Side-chain replacements in a minibinder for the DNA-binding protein HU

The target was the DNA-binding protein HU from Bacillota, with this sequence: MANKQELVDSVAKATGLTKKDATASVDAVFASIEEALKNGEKVQLIGFGNFEVRDRAARKGRNPQTGAEIEIPASKVPAFKPGKALKEAVK

The starting design was a 93-residue minibinder: SDADAEVDAKLATLAKKYSKDLQKIMFKGMKKIKKAAKKAKKKGTKKAYKKVENTAEKTMLKMVKQAKKDGVPKLRIIIMLLMFSLMVNILVQ

Folding the sequences together gives this model.
Amino acid sequence: MANKQELVDSVAKATGLTKKDATASVDAVFASIEEALKNGEKVQLIGFGNFEVRDRAARKGRNPQTGAEIEIPASKVPAFKPGKALKEAVK
Amino acid sequence: SDADAEVDAKLATLAKKYSKDLQKIMFKGMKKIKKAAKKAKKKGTKKAYKKVENTAEKTMLKMVKQAKKDGVPKLRIIIMLLMFSLMVNILVQ
């Protein structure tokens, strides 16, 4: 399982940045993506993939304890839509 | 242009971390992407920008296939793709 430190190490190696600067860069990337998604904006990374917010419609469900019908409210879900090259890379 | 020079510097740094065969794919592909991006900025059409995207995707698929052949770990392939994608974004902004 890869973790944040391994991601930072890989970024530092690829860029020539110090680990300190690579850490700050990784943090800034994820903070920027979060802020964009909070504003309902997409983040397009050409050839890699897009970060976006998807709407999930309200629907009916059942209380698992009582069996009674309940309403599951509409929600917003962050999503990532990978590009073909990334899909190929993980095969 | 300033964008072209920035991308050239970033690509040179990235490419030297990988095999010579992979470097050739990166440099050949980026040359094509730069050409498409210049045309897209001049024309301003959705079709022209779509060609930049398709050209980049084709290059990145070739990069992945070569990186797998070279035994590059998956996390390093993913970081490679991200860095290359960011360079393409520089060319089209």

All structures and binding outcomes described here came from computational prediction, and none was measured.

The site on the target comprised a helical stretch from E6 to T15, a strand and loop segment from Q44 to F48, and a second helical stretch from K84 to V90. Binder helix 1 lay beside the first stretch, helix 3 ran from the strand segment along the second, and helix 4 reached all three regions. Below, target residues are always labelled as such, and all others belong to the binder. Each variant was built on the best design so far, called the current lead.

1. For L82K and V92N, both in helix 4, the model expected binding to fall sharply, and it could not place the binder with confidence. L82 had rested against target F48, while V92 had only grazed target I46. Putting a charge against an aromatic ring in a nonpolar patch was the likelier cause, although the replacements were not tested separately. The starting design remained the lead.

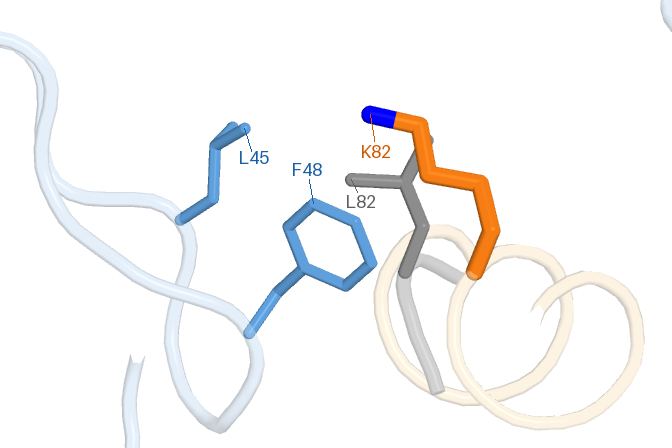
Binder replacement L82K beside target L45 and F48, with the old side chain in gray, the new one in orange and target residues in blue. Dashes in these pictures mark polar contacts in a single prediction; a bond that most other predictions lack is treated as absent in the text.

2. The sequence containing L75D and N89Y, also in helix 4, was predicted to bind more loosely and was dropped. L75 had packed against target E6, but aspartate, which shares that residue's charge, found no stable partner. N89 had hydrogen-bonded to the backbone of target Q44 and I46, whereas the bulky tyrosine merely brushed target Q44. The bond from E53 to that glutamine also disappeared.

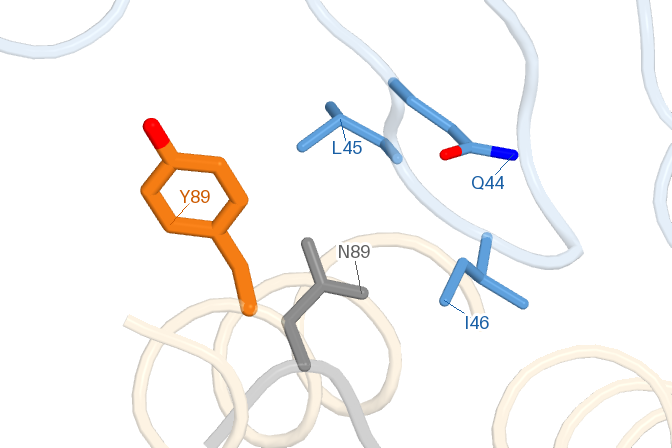
Binder replacement N89Y with target Q44, L45 and I46.

3. With T13I in helix 1 and R76K in helix 4, the modelled association improved, and this variant became the lead. T13 had scarcely reached target A14 and T15, while the larger, nonpolar isoleucine packed against target T15. R76 had sat near the like charge of target K13, and the lysine made no persistent contact. I79 also settled against target S10. Better packing, reduced repulsion or both could explain the gain.

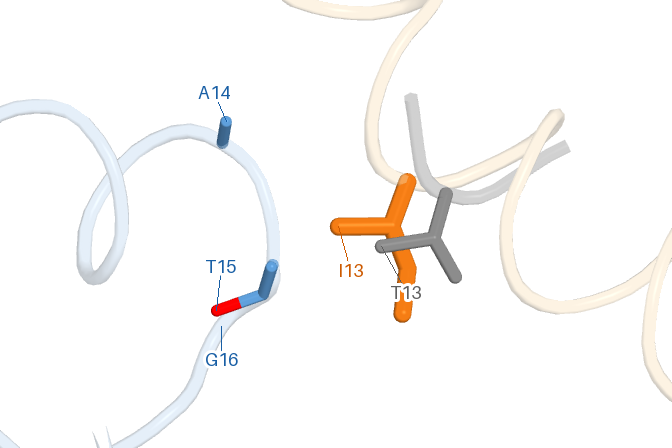
Binder replacement T13I with target A14, T15 and G16.

4. Introducing K74R and I78T into helix 4 lowered the predicted affinity, so neither was kept. K74 had hydrogen-bonded to the backbone of target V90, but arginine only skimmed target A89 to K91. I78 had bridged target F48 and L86, and the smaller, more polar threonine reached only the phenylalanine. Both changes plausibly loosened this end of the helix.

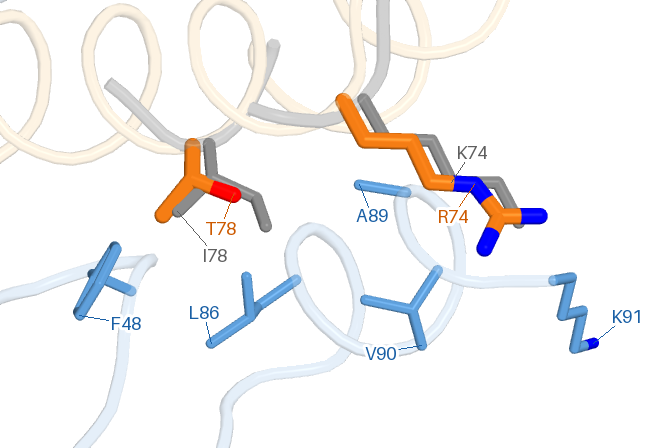
Binder replacements I78T and K74R with target F48, L86, A89, V90 and K91.

5. In comparison to the current lead, the binder carrying K74F and V92L in helix 4 showed a loss of computed affinity and was set aside. Phenylalanine packed on target A89 and V90, but its side chain could not donate the lysine's hydrogen bond. L92 made less contact with target I46 than valine had in the lead, and L61 drew away from target K84 and A85. The new packing apparently did not repay these losses.

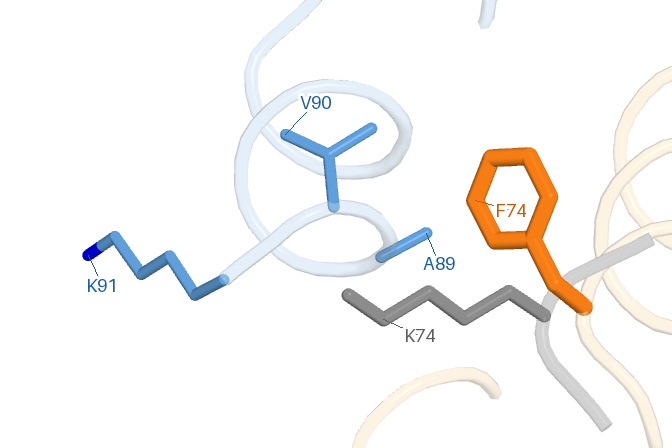
Binder replacement K74F with target A89, V90 and K91.

6. The pairing of E57D in helix 3 with V88T in helix 4 roughly matched the current lead in predicted binding and did not displace it. The shorter aspartate gave up the glutamate's packing on target K84 and only grazed target G47. Threonine, similar in shape to valine, still packed on target I46. Both positions therefore seemed to tolerate modest changes.

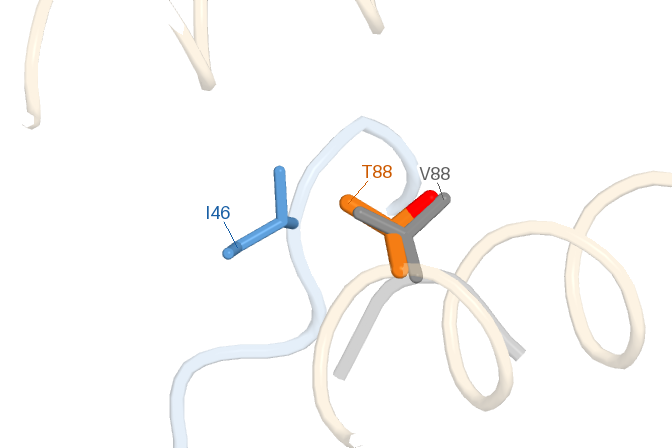
Binder replacement V88T with target I46.

7. For I78R and L82F in helix 4, the model expected binding to fall steeply, and the variant was discarded. No reliable bound arrangement emerged. Both original residues had packed on target F48, with I78 also touching target L86. A long, charged arginine would suit that hydrophobic surface poorly, though the added bulk at position 82 may have contributed.

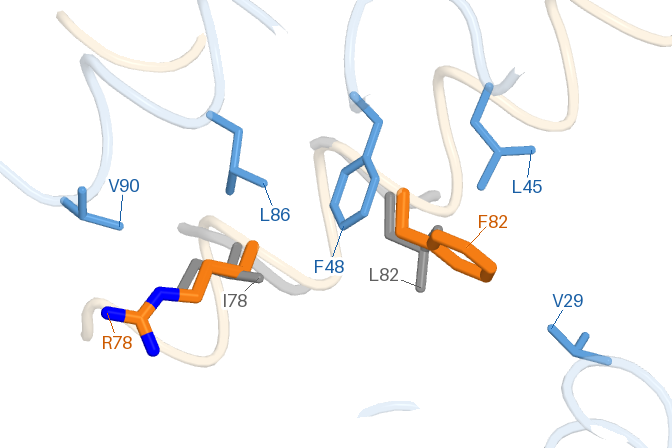
Binder replacements L82F and I78R with target V29, L45, F48, L86 and V90.

8. The sequence containing V64F in helix 3 and L81V in helix 4 was predicted to bind far more loosely, and the lead stood. V64 had fitted against target A85, E88 and A89, and L81 against target F48 and A85. The model gave no trustworthy complex to inspect, but the large ring may have crowded the target helix while the shorter valine left a gap.

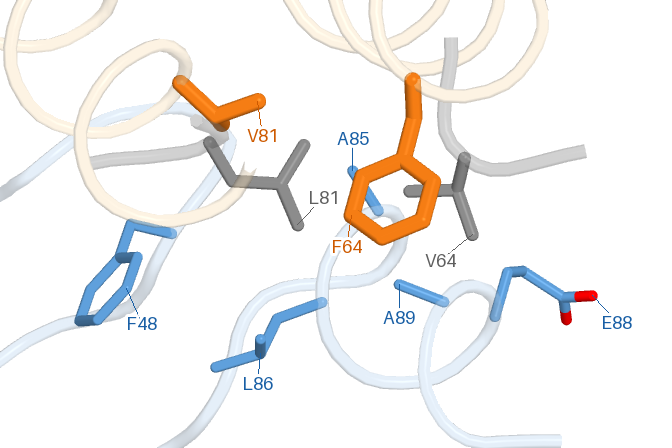
Binder replacements V64F and L81V with target F48, A85, L86, E88 and A89.

9. With S85E and N89E in helix 4, the modelled association deteriorated greatly, and both were rejected. S85 had hydrogen-bonded to the backbone of target L45 and I46. Glutamate there packed on both but kept only the bond to target I46, while E89 lost the asparagine's backbone bonds. Unlike serine and asparagine, charged glutamate side chains cannot donate hydrogen bonds, which probably made them poor partners for this stretch of backbone.

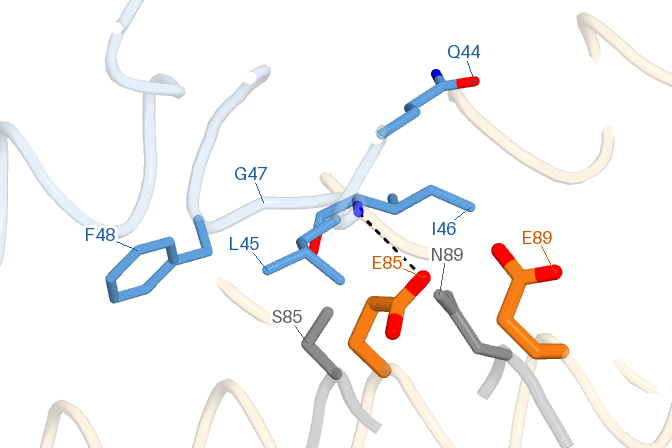
Binder replacements S85E and N89E with target Q44, L45, I46, G47 and F48.

10. Introducing L61F into helix 3 and L82F into helix 4 reduced the predicted affinity, leaving the lead unchanged. F61 kept the leucine's contacts with target K84 and E88 but lost target A85. F82 retained target F48 and also reached target V29 and L45, so more contact did not ensure a better design. Because a complex was still modelled with F82, I78R seemed the likelier cause of the collapse in variant 7.

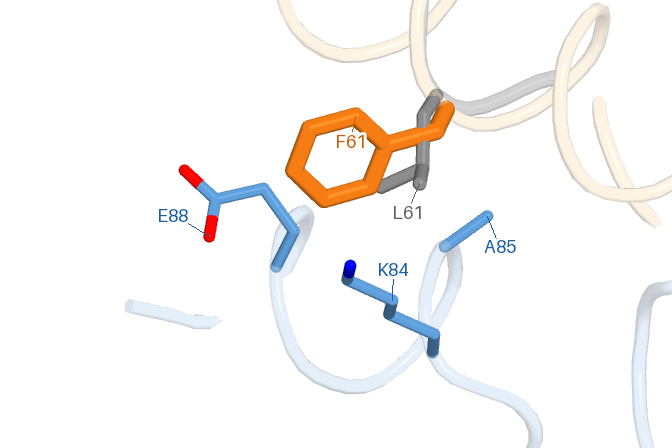
Binder replacement L61F with target K84, A85 and E88.

11. Compared with the current lead, the binder carrying K17E in helix 1 and V88L in helix 4 showed essentially no change in computed affinity and was not adopted. K17 had only grazed target K13 and A14. Glutamate packed on target K13 but formed no salt bridge, despite its opposite charge. L88 covered target I46 as valine had, again suggesting a tolerant position.

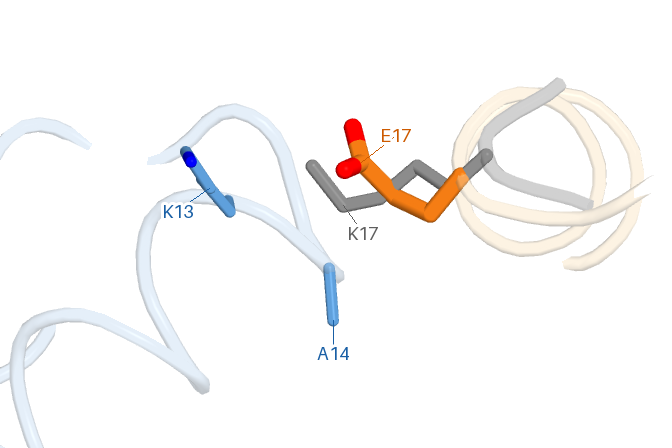
Binder replacement K17E with target K13 and A14.

12. The combination of I13N and K17Y in helix 1 underperformed the current lead in predicted binding and was dropped. Polar asparagine made only glancing contact with target A14 to G16, giving up the isoleucine's packing on target T15. Tyrosine lay against target K13 more closely than lysine had. The result was consistent with a preference for a nonpolar residue at position 13, although the tyrosine may have shared responsibility.

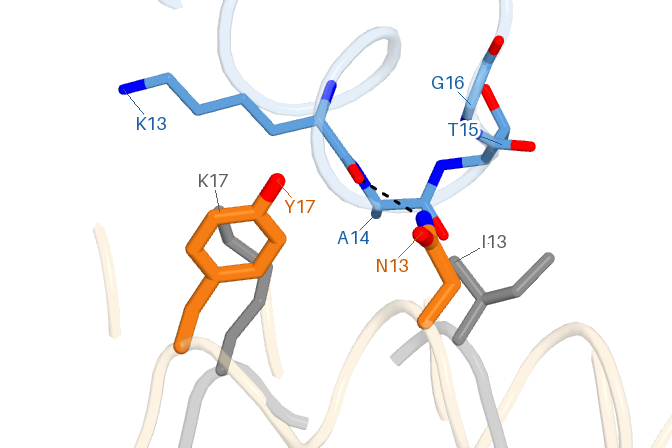
Binder replacements I13N and K17Y with target K13, A14, T15 and G16.

13. For E53A in helix 3 and M83P in helix 4, the model expected a large fall in binding, and neither went forward. The binder no longer had a well-defined placement. Alanine removed the side chain that had hydrogen-bonded to target Q44 and packed on target I46. M83 had hardly met target A14 and T15, but proline could have disrupted the helix that carried much of the interface.

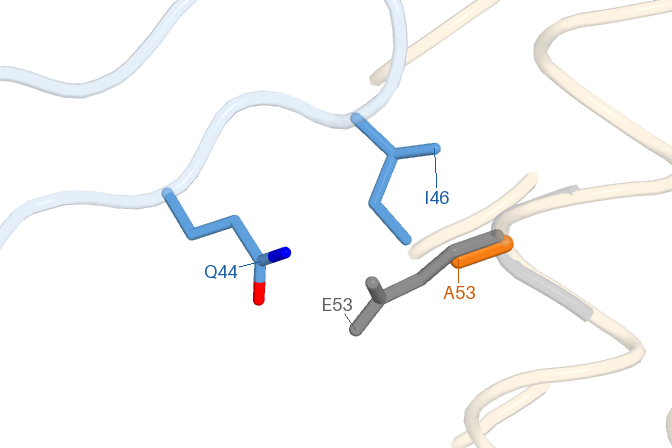
Binder replacement E53A with target Q44 and I46.

14. The sequence containing K17F in helix 1 and N89E in helix 4 was predicted to bind more loosely and was not retained. Phenylalanine packed on target K13, which lysine had only brushed. E89 kept the packing and backbone bond at target I46 but lost the bond to target Q44. The milder decline than in variant 9 suggested that S85E had added to the damage there.

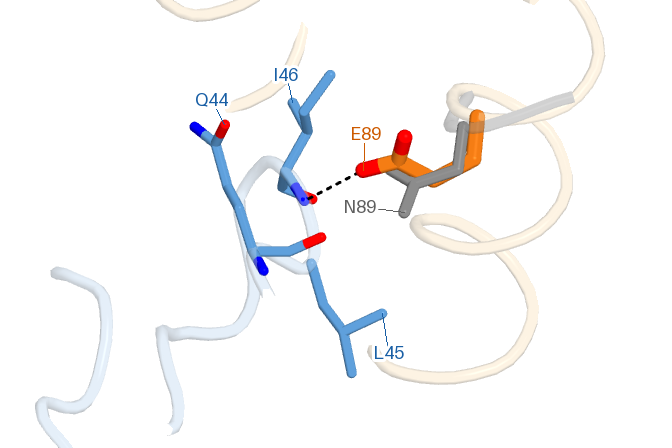
Binder replacement N89E with target Q44, L45 and I46.

15. With K17Q in helix 1 and I79V in helix 4, the modelled association improved, and this variant became the lead. Neutral glutamine packed on target K13, where lysine had barely made contact. The smaller valine kept target S10 and added target V11, while L75 came to rest on target E6 and L7. Other residues at position 17 had packed on target K13 without an overall gain, so closer seating of helix 4 was a plausible, though unproven, explanation.

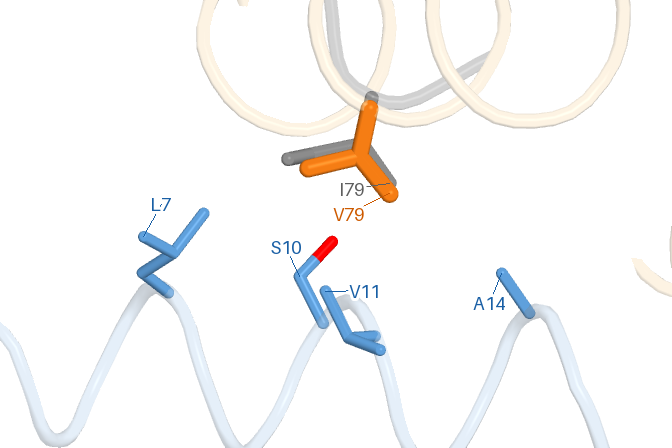
Binder replacement I79V with target L7, S10, V11 and A14.

16. Introducing Q17L into helix 1 and K65R into helix 3 left the predicted affinity about the same, and the lead was kept. Leucine extended the glutamine's packing from target K13 to target A14, while arginine, like lysine, only skirted target E88. K76, which in the lead again lay near target K13, lost that like-charge contact. These small changes brought no evident benefit.

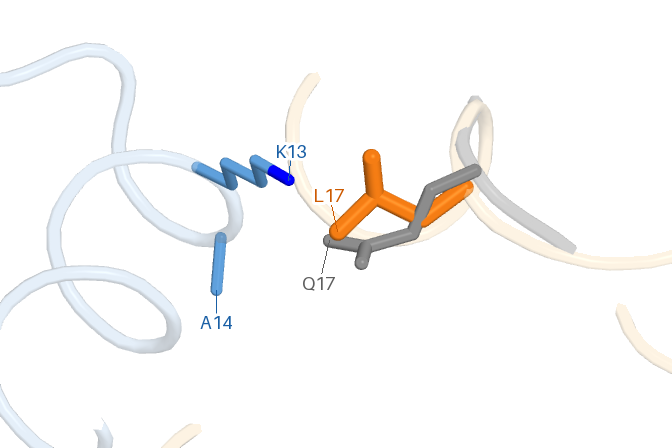
Binder replacement Q17L with target K13 and A14.

The best design was variant 15, which carried T13I, K17Q, R76K and I79V. It had a confidently modelled interface and was predicted to bind far better than the starting design. Its sequence was: SDADAEVDAKLAILAKQYSKDLQKIMFKGMKKIKKAAKKAKKKGTKKAYKKVENTAEKTMLKMVKQAKKDGVPKLKIIVMLLMFSLMVNILVQ

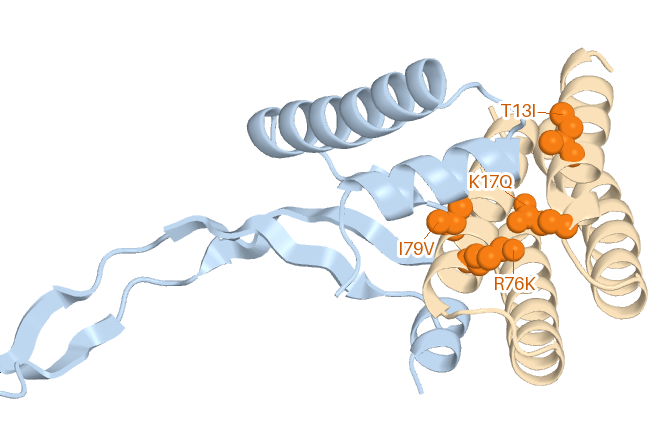
The whole final complex, with the target in pale blue, the binder in pale orange and side chains that differ from the start as orange spheres.

Because replacements came in pairs, the preferences of individual positions remain inferences. The predictions favored a hydrophobic core of I78, L81 and L82 around target F48, with V64 and L61 fitted against the helix bearing target A85. They favored small, neutral hydrogen-bond donors, S85 and N89, along the backbone of target Q44 to I46. Every lead also kept E53 bonded to target Q44, K74 bonded to the backbone of target V90, and K68 in a salt bridge with target E88. Along the target's first helix, the preferred residues were nonpolar I13, L75 and V79, with Q17 beside target K13. Positions 17, 57, 65 and 88 appeared to allow some variation. The predictions argued against charge at 78 or 82, acidic residues at 75, 85 or 89, aromatic rings at 61, 64, 74 or 89, shorter side chains at 53, 78 or 81, and proline within helix 4.